User: What makes this patch of the CoA-binding protein from Pseudofrankia hard for an antibody to hold?

Advisor: It mixes demands. Acidic and basic side chains sit close together, so a charge that suits one neighbour can repel the next. Beside them lies a small, greasy helical surface, and between them run loops that offer mainly backbone. The binder is an antibody Fv, a heavy-chain and a light-chain variable domain. Structures and outcomes alike are computed, read from how a model rates each interface, and nothing here is measured.

User: Here are the sequences, with residues counted sequentially along each chain.
Target: MTGARMVVAIGVRYGDDETVRSLLVDTETWAVVGLSDNRARTAYQIAHYLREHGKRVIPVHPSKAEFEGEPGYARVTDIPFKVDVVDVFVRSELAGPVVDDAIAAGAGALWLQLGVRDEAAAARAEKAGLRVVMDTCPKIEAHLANW
Starting binder: VH: EVQLVESGGGLIQPGGSLRLSCVVSGFTIGNQRMSWIRQAPGKGLEWVSVIYGNGKTYYADSVKGRFTISRDSSQNTLYLQMNSLRAEDTAVYYCAREVGSEFAWGQGTLVTVSS VL: DIQMTQSPSPLSASVGDRVTITCQASQDVYRYLNWYQQKPGKAPKLLIHDAKRLEAGVPSRFSGSGSGTDFTFTISSLQPEDIATYYCQQDYTIPLTFGGGTKVEIK

Here is the predicted structure of the unmutated complex.
């Protein structure tokens, strides 16, 4: 059986608690899109939080800034190795192309951060077989992983 | 239900050409990462080629320059154009889809390259 | 390229035996290691992904462990229907590479 996703027939789609928990606990490599070397940005703070909890964080940003020894990439599709989760910090209006890159790269899951919503892109990702979490933050959900 | 069906295999002489097809259902191929993997008779599995959803392609050294992976999104079909075939290309060819850690495989099509 | 070295090959065991197959990668592949079962004339079937995650419908007698470069696949109590060739495969980077296979036979 292929992985079915919970789909809310109307309104904003959310990952259920088991999906969220599985992404926090059972994954290793997270590509964080919108991660530059600006330490004041939420993307940087959450990237650091993920790394402290055992994730390998790959920075994705036009600047190609490195993050804690990992080289930066301009696009998810440029990453030459396995990516479990694409974690999206770009504005909702810019999320569509990023989601399409995640699908194209064959990533296992899409995480749209708190305040990032694109229901059409999320639906494309779900149809392509990705697990999807939207409009939330790993730090807010950390209790599901006992972090 | 995800299904992948390969076709186009057969017997061909060295130096010849074949095009393999993989018709998929249960998903849209045009944005998916897709691979060809082969297995020579009595031997192990060997990755051949991949096409990413954005069209980037990569090839095993043993086939680079001779094989071309492509797709037709309107027909939901993946292709492998095989030129300058050699005896060592004799194998069952599988197409596969990878999403995260999930692989879906076809049943394969046999290519035999023999004089 | 990442070389995958699989042992033993072949392997003979009796029904009920614990079977252990090892797989070593030439470079760190983190947890991105799959195990496949292939029966004659059939396509490979994915049993385990990410080193230890069983696919849906796979019997619990199958298990996997390891990370980095050293991985182990175990059948806790061999059954007649488990006669097959087993392959490890790294799923970390392209080219995706496979171990040489372990043919498991009943003696």
């Amino acid at each position: 059986m292929t992985g079915a996703r919970m789909v809310v027939a109307i309104g904003v789609r959310y990952g259920d608690d088991e999906t969220v928990r599985s992404l926090l606990v059972d994954t290793e490599t997270w590509a964080v899109v919108g991660l530059s070397d600006n330490r004041a940005r939420t993307a940087y703070q959450i990237a650091h939080y993920l790394r402290e909890h055992g994730k390998r964080v790959i920075p994705v940003h036009p600047s190609k800034a490195e993050f804690e020894g990992e080289p930066g990439y301009a696009r998810v599709t440029d990453i030459p190795f396995k990516v479990d989760v694409v974690d999206v910090f770009v504005r909702s209006e810019l999320a569509g192309p990023v989601v399409d890159d995640a699908i194209a790269a064959g990533a296992g899951a899409l995480w749209l951060q708190l305040g990032v919503r694109d229901e059409a892109a999320a639906a494309r990702a779900e149809k392509a077989g990705l697990r999807v979490v939207m409009d939330t933050c790993p730090k807010i959900e950390a209790h599901l992983a006992n972090w | 239900e995800v299904q992948l069906v390969e076709s186009g295999g057969g017997l061909i002489q060295p130096g010849g050409s074949l095009r393999l097809s993989c018709v998929v259902s249960g998903f849209t191929i045009g944005n998916q990462r897709m691979s060809w993997i082969r297995q020579a008779p009595g031997k192990g599995l060997e990755w051949v080629s991949v096409i990413y959803g954005n069209g980037k392609t990569y090839y095993a050294d043993s086939v680079k320059g001779r094989f071309t992976i492509s797709r037709d999104s309107s027909q939901n079909t993946l292709y492998l154009q095989m030129n300058s075939l050699r005896a060592e290309d004799t194998a069952v060819y599988y197409c596969a889809r990878e999403v995260g850690s999930e692989f879906a495989w076809g049943q394969g099509t046999l290519v035999t390259v023999s004089s | 390229d990442i070389q995958m070295t699989q042992s033993p090959s072949p392997l003979s065991a009796s029904v009920g035996d614990r079977v252990t197959i090892t797989c070593q990668a030439s470079q760190d592949v983190y947890r991105y290691l799959n195990w496949y079962q292939q029966k004659p004339g059939k396509a490979p079937k994915l049993l385990i992904h990410d080193a230890k995650r069983l696919e849906a419908g796979v019997p619990s007698r199958f298990s996997g462990s390891g990370s980095g470069t050293d991985f182990t696949f175990t059948i806790s109590s061999l059954q007649p229907e488990d006669i097959a060739t087993y392959y490890c495969q790294q799923d970390y980077t392209i080219p995706l590479t496979f171990g040489g296979g372990t043919k498991v036979e009943i003696k």

Advisor: That starting binder is the first reference. Each trial alters the current reference, and a trial's substitutions are kept only if the modelled interaction gets stronger.

User: The first trial joins heavy-chain Asn31Leu/Tyr52Phe/Lys56Leu with light-chain Tyr30Lys. What do the old residues do?

Advisor: In CDR-H1, Asn31 rests against target Ile103. In CDR-H2, Tyr52 covers Ala105 and Lys56 forms a salt bridge with Asp78. Tyr30, in CDR-L1, lies against Glu28 and Arg56. With all four changed, the modelled interaction gets much weaker, and the reference stands. The model no longer places the binder reliably, so there are no new contacts to read. One likely factor is charge: Leu56 cannot pair with Asp78. The trial cannot separate the four.

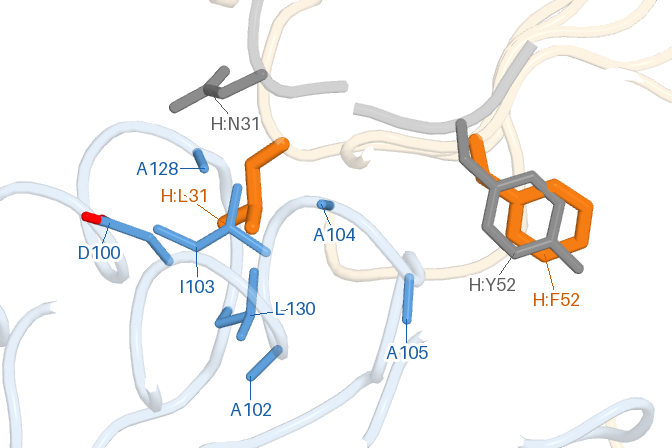
Heavy-chain Asn31Leu and Tyr52Phe near target Ile103, Ala104 and Ala105, laid onto the earlier pose, with old side chains gray, new ones orange and target residues blue. In every panel, a dashed line is a polar contact in that particular model; only those that persist from model to model count as bonds in the text.

User: Next come heavy-chain Gly53Ile/Arg97Trp/Gly100Gln and light-chain Arg53Lys. What is at stake?

Advisor: Gly53, in CDR-H2, pairs backbone to backbone with Ala104. In CDR-H3, Gly100 does the same with Gly106 and also uses its backbone to reach Lys82, while Arg97 only grazes Ala128. Light-chain Arg53, in CDR-L2, forms a salt bridge with Asp26. The prediction is a much weaker interaction, again without a dependable placement, and the reference is unchanged. Bulky side chains in place of two glycines that sit close to the target may simply not fit, though the blame can't be assigned.

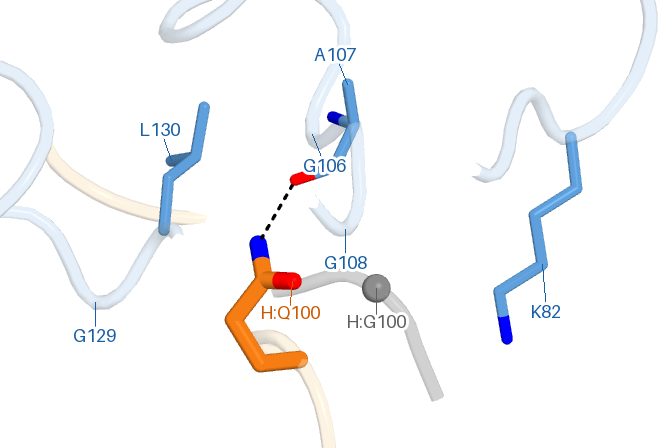
Heavy-chain Gly100Gln beside target Lys82, Gly106 and Gly129.

User: Now four light-chain substitutions: Arg31Lys/Asp91Val/Tyr92Asp/Thr93Val. What do those positions touch?

Advisor: Arg31, in CDR-L1, has a salt bridge with Glu28 and a side-chain hydrogen bond to the backbone of Asp26. The others are in CDR-L3. Asp91 forms a salt bridge with Lys82. Tyr92 rests on Phe81, bonds to Arg56 and pairs through its backbone with Lys82. Thr93 bonds to the backbone of Pro80.

Here the modelled interaction gets far stronger, so all four carry forward into a new reference. Lys31 keeps the Asp26 bond but loses the salt bridge, Val91 lies against Lys82, and Val93 only skims Pro80 and Phe81. Asp92 keeps the backbone pairing and adds a side-chain bond to the backbone of Lys82. Perhaps an acid is better placed at 92 than at 91 beside that lysine, but the four are not tested apart.

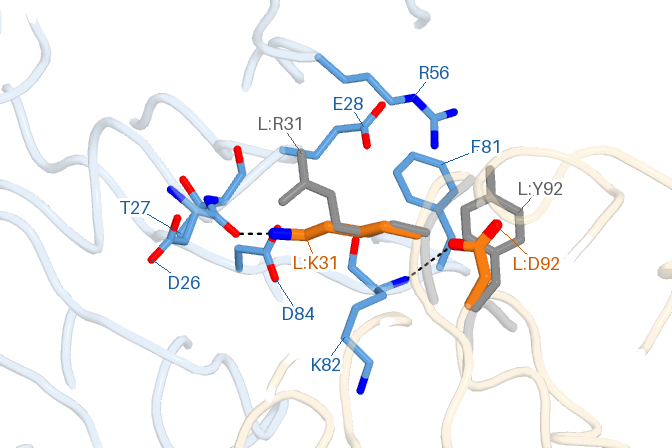
Light-chain Arg31Lys and Tyr92Asp near target Asp26, Glu28, Phe81 and Lys82.

User: What about light-chain Tyr30Lys alone, on this new reference?

Advisor: Tyr30 still lies across Glu28 and Arg56. Swapped for lysine, it leaves the predicted interaction much weaker, and the reference holds. Lys30 sits near Arg56, and contacts elsewhere thin out, including the backbone bond from heavy-chain Gly100 to Lys82. Two positive charges side by side probably repel, and the aromatic surface is gone. With one substitution, the effect belongs to this position.

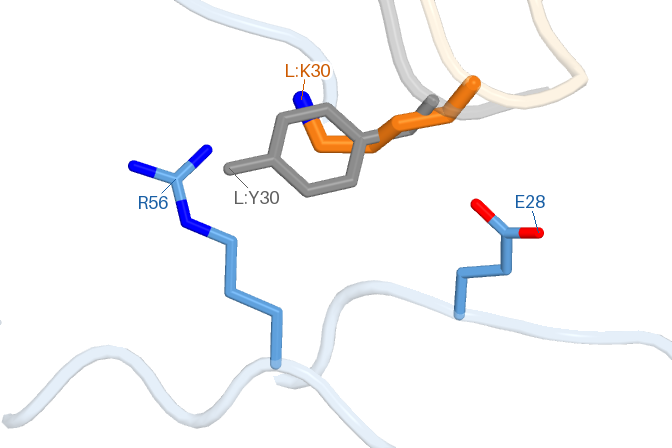
Light-chain Tyr30Lys beside target Glu28 and Arg56.

User: And light-chain Arg53Lys by itself?

Advisor: Arg53 rests on Asp26 and forms a salt bridge with it. The lysine version comes out weaker, though not drastically so, and is not kept. Lys53 retains both the packing and the salt bridge; the only listed loss is light-chain Lys31's contact with Glu28. The contacts therefore explain little. Equal charge does not make the two side chains interchangeable here.

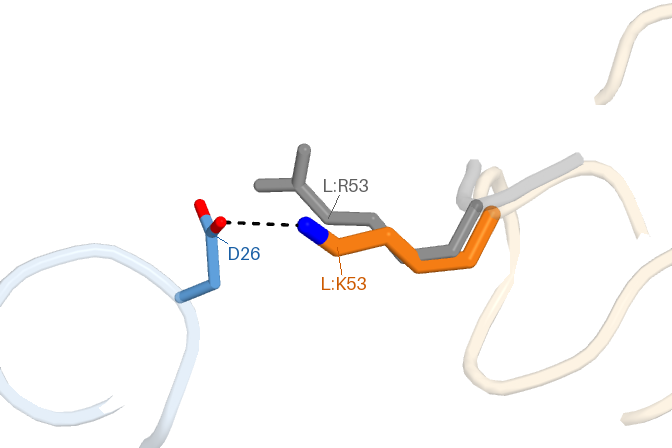
Light-chain Arg53Lys facing target Asp26.

User: Then heavy-chain Tyr52Gln/Asn54Pro with light-chain Tyr30Phe/Tyr32Trp?

Advisor: Tyr52 covers Ala104 and Ala105, and Asn54, also in CDR-H2, hydrogen-bonds to Thr77. Tyr30 keeps its place on Glu28 and Arg56. Tyr32, in CDR-L1, bonds to Thr29 and Asp84 and lies against Lys82. Together the changes make the modelled interaction much weaker, with no reliable placement, so the reference remains. Pro54 has no side-chain group to replace the bond to Thr77, which may contribute; the rest cannot be disentangled.

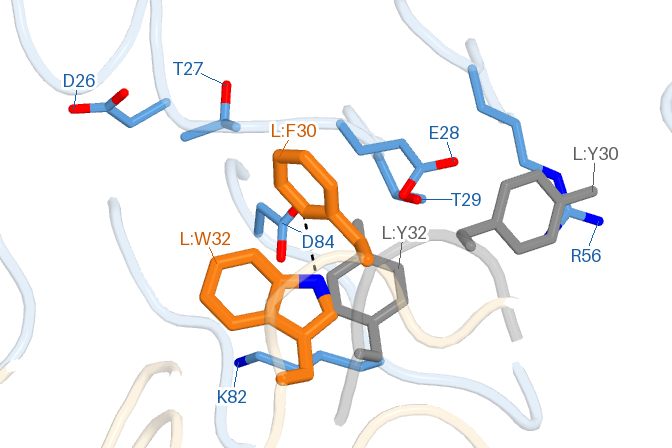
Light-chain Tyr32Trp and Tyr30Phe near target Glu28, Thr29, Arg56 and Asp84.

User: Next, heavy-chain Arg33Leu/Glu98Arg and light-chain Arg53Leu/Val91Leu?

Advisor: Arg33, in CDR-H1, bonds through its side chain to the backbone of Ala105 and rests on Gly106, despite having Lys82 nearby. Glu98, in CDR-H3, just brushes Gly106. Arg53 pairs with Asp26, and Val91 lies against Lys82. A much weaker interaction is predicted, the pose is lost, and nothing carries forward. Leucine can offer neither Arg33's hydrogen bond nor Arg53's charge, a plausible but unisolated cause.

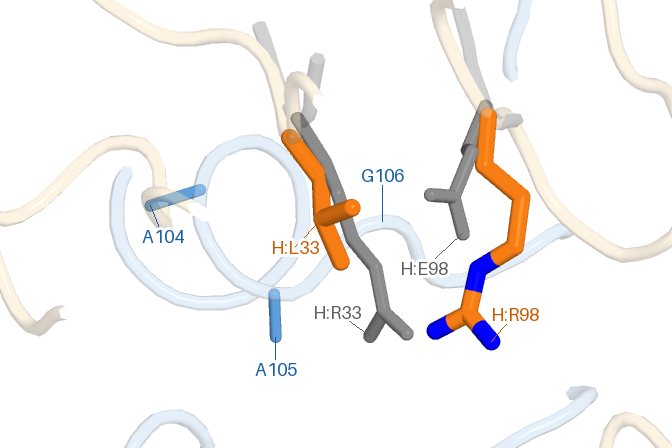
Heavy-chain Arg33Leu and Glu98Arg near target Ala104, Ala105 and Gly106.

User: Now heavy-chain Asn31Ile/Tyr58Phe/Glu102Lys plus light-chain Leu33Val?

Advisor: Only Asn31 has a steady target contact, with Ile103. Tyr58 in CDR-H2, Glu102 in CDR-H3 and Leu33 in CDR-L1 have none. This set gives a stronger modelled interaction, and all four join the reference. Ile31 still rests on Ile103, and the other three remain without steady contact. A greasy side chain suits a greasy neighbour, which may help, but the gain could come from any of the four.

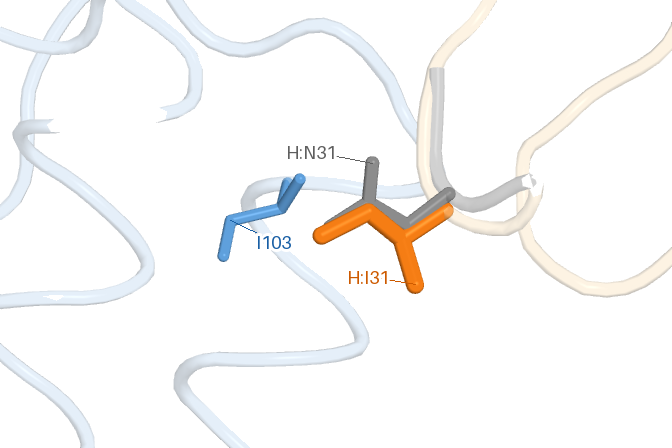
Heavy-chain Asn31Ile against target Ile103.

User: What does heavy-chain Ser101Pro do alone?

Advisor: Ser101, in CDR-H3, merely grazes Lys82 in this reference. Proline there weakens the predicted interaction severely, and the reference stays put. Pro101 grazes Lys82 just as the serine does, so the contacts don't explain the drop. Proline's stiffness may disturb the loop, but that is a guess.

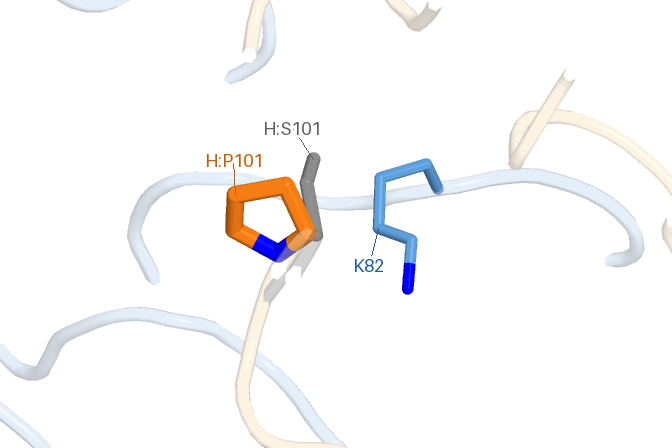
Heavy-chain Ser101Pro beside target Lys82.

User: Then heavy-chain Asn54Asp/Lys56Asn and light-chain Lys31Arg/Asp92Tyr?

Advisor: Asn54 bonds to Thr77. Lys56 bonds to that residue's backbone and forms a salt bridge with Asp78. Lys31 now only skims Asp26 and Glu28, and Asp92 holds the backbone of Lys82. The modelled interaction becomes much weaker, leaving the reference as it was. Asp54 still touches Thr77 but loses the hydrogen bond, and Asn56 has no steady contact. Arg31 regains a salt bridge with Glu28, and Tyr92 regains Phe81 and Arg56. Those returns don't offset the damage, in which the lost charge pairing at 56 is one suspect.

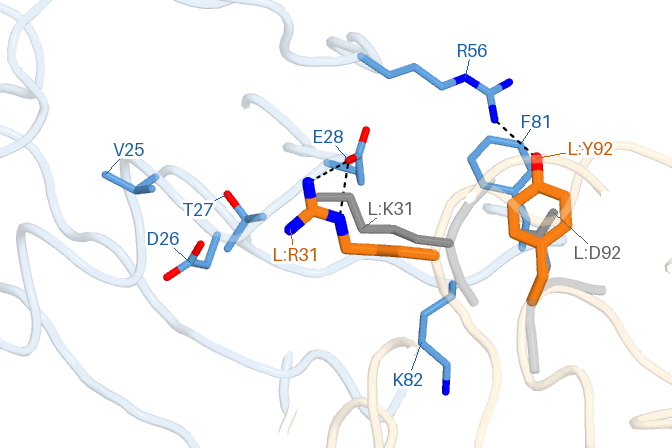
Light-chain Asp92Tyr and Lys31Arg near target Glu28, Arg56, Phe81 and Lys82.

User: And heavy-chain Gln32Asn/Arg33Pro/Tyr52Ser with light-chain Val91Tyr?

Advisor: Gln32, in CDR-H1, bonds through its side chain to the backbone of Ala128. Arg33 holds the backbone of Ala105, Tyr52 spans Thr77, Ala104 and Ala105, and Val91 rests on Lys82. The predicted interaction is far weaker, the binder is no longer placed with any confidence, and the reference survives. Serine is probably too small to cover what Tyr52 covers, though four changes at once prove nothing about one.

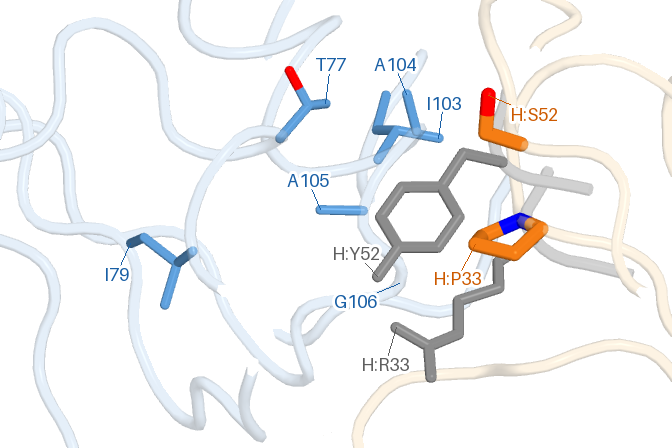
Heavy-chain Arg33Pro and Tyr52Ser near target Thr77, Ala104 and Ala105, laid onto the earlier pose.

User: How does light-chain Asp92Leu fare alone?

Advisor: Asp92 pairs with Lys82 backbone to backbone and adds a side-chain bond to the same backbone. Leucine makes the modelled interaction much weaker, so aspartate stays. Leu92 keeps the backbone pairing and gains packing on Phe81, but the side-chain bond goes, as does light-chain Tyr30's packing on Arg56. A nonpolar side chain cannot replace the polar contact, and that is the likeliest reason.

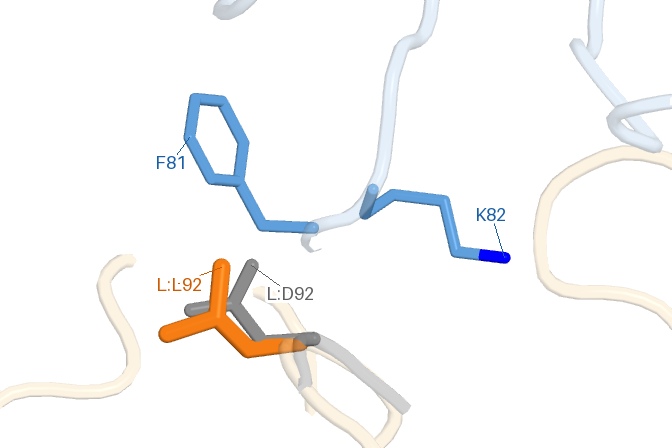
Light-chain Asp92Leu beside target Phe81 and Lys82.

User: Next, heavy-chain Tyr52Gly/Asn54Tyr/Glu98Asp/Val99Ser?

Advisor: Tyr52 covers Thr77 and the two alanines, Asn54 bonds to Thr77, Glu98 now forms a salt bridge with Lys82, and Val99, in CDR-H3, lies on Gly129 and Leu130. The interaction is again predicted to be much weaker, and the reference is retained. Tyr54 gains bonds to Asp101, and Ser99 one to the backbone of Ala128. Against that, Gly52 only skims Ala104, Asp98 loses the salt bridge, and Arg33 loses its packing. The new polar contacts seemingly don't repay the lost surface and charge pairing.

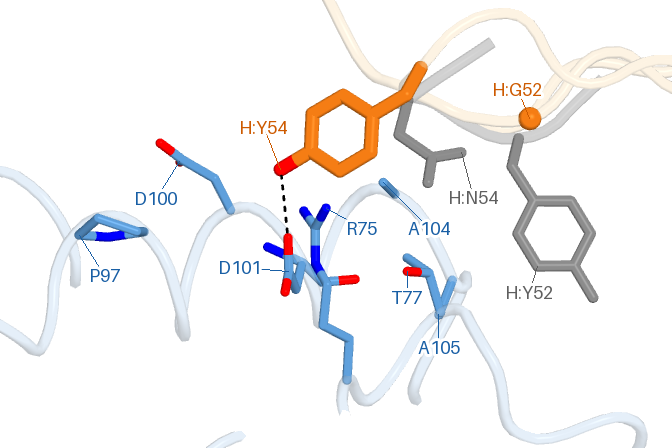
Heavy-chain Asn54Tyr and Tyr52Gly near target Thr77, Asp101 and Ala104.

User: What about heavy-chain Ile29Val, in CDR-H1?

Advisor: Ile29 has no steady contact with the target. The single change nevertheless yields a stronger modelled interaction, and Val29 enters the reference. Valine doesn't touch the target either, so the contacts offer no explanation. A slightly smaller side chain may alter how the loop settles.

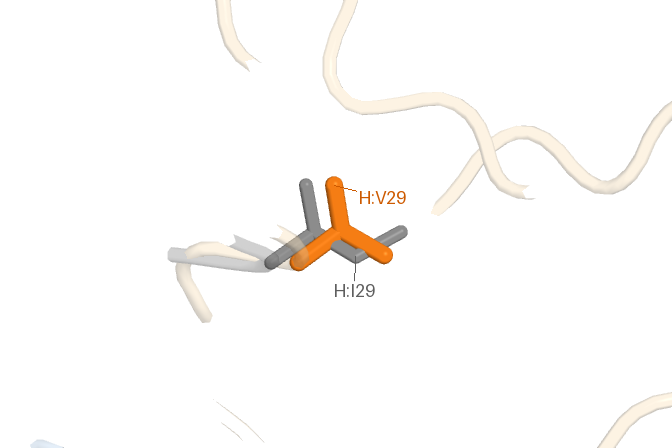
Heavy-chain Ile29Val, with no target residue close enough to draw.

User: And heavy-chain Lys56Arg with light-chain Tyr30Gln/Tyr32Phe/Asp92Glu?

Advisor: Lys56 pairs with Asp78 and bonds to the backbone of Thr77. Tyr30 covers Glu28 and Arg56, Tyr32 bonds to Thr29 and Asp84, and Asp92 pairs through its backbone with Lys82. The modelled interaction gets much weaker, and the reference is kept. Arg56 loses the salt bridge but keeps the bond to Thr77. Gln30 bonds to Thr29, Phe32 still rests on Lys82 and Asp84, and Glu92 keeps its backbone pairing. Lys31 gains a salt bridge with Asp84. Phenylalanine lacks the hydroxyl behind Tyr32's bonds, a probable part of the loss.

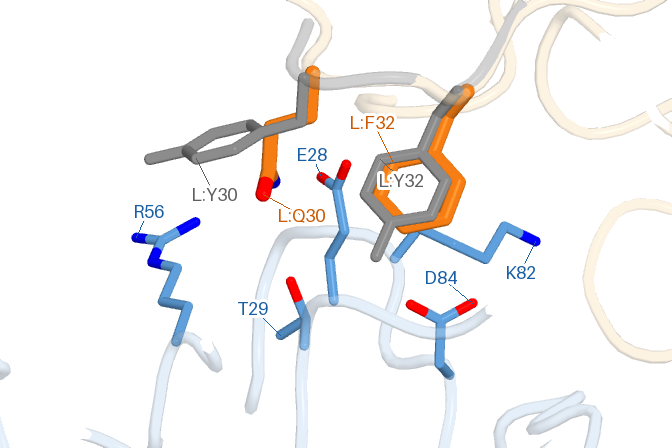
Light-chain Tyr32Phe and Tyr30Gln near target Glu28, Thr29, Arg56 and Asp84.

User: So which design is the overall best?

Advisor: The reference that took in heavy-chain Ile29Val, on top of the two earlier sets that were kept. Its modelled interaction is far stronger than the starting binder's.
Final binder: VH: EVQLVESGGGLIQPGGSLRLSCVVSGFTVGIQRMSWIRQAPGKGLEWVSVIYGNGKTFYADSVKGRFTISRDSSQNTLYLQMNSLRAEDTAVYYCAREVGSKFAWGQGTLVTVSS VL: DIQMTQSPSPLSASVGDRVTITCQASQDVYKYVNWYQQKPGKAPKLLIHDAKRLEAGVPSRFSGSGSGTDFTFTISSLQPEDIATYYCQQVDVIPLTFGGGTKVEIK

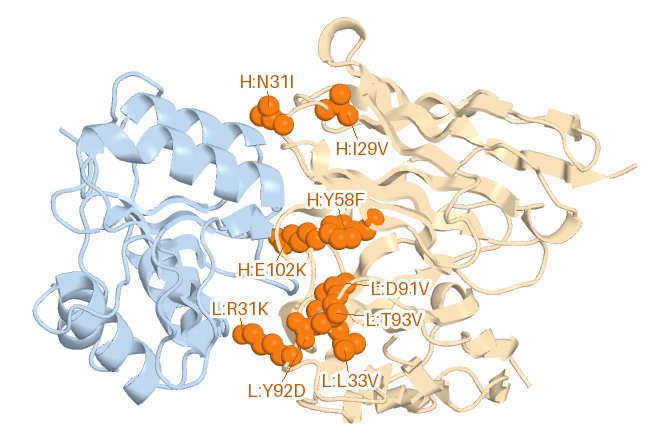
The whole final complex, target pale blue and binder pale orange, with side chains that differ from the start as orange spheres.

User: What does this target want from a binder?

Advisor: The clearest lessons come from single substitutions. On the light-chain, the predictions favor an aromatic at 30, over Glu28 and Arg56, and not a lysine. They favor aspartate over leucine at 92, beside Lys82, and arginine over lysine at 53, facing Asp26. On the heavy-chain, they disfavor proline at 101 and prefer valine to isoleucine at 29, neither for a reason the contacts show.

The rest is less certain, because changes came together. The predictions are consistent with keeping heavy-chain Tyr52 over the alanines, Asn54 at Thr77, Lys56 opposite Asp78, Arg33 on the backbone of Ala105, and light-chain Tyr32 with its hydroxyl. Isoleucine at heavy-chain 31 suits Ile103, and valine at light-chain 91 sits in the best design. Heavy-chain Gly53 and Gly100 meet the target through backbone, so bulk there looks risky.

Above all, avoid placing positive charge near Arg56, and don't assume that a new contact pays for an old one. Whether any of these designs truly binds remains unknown.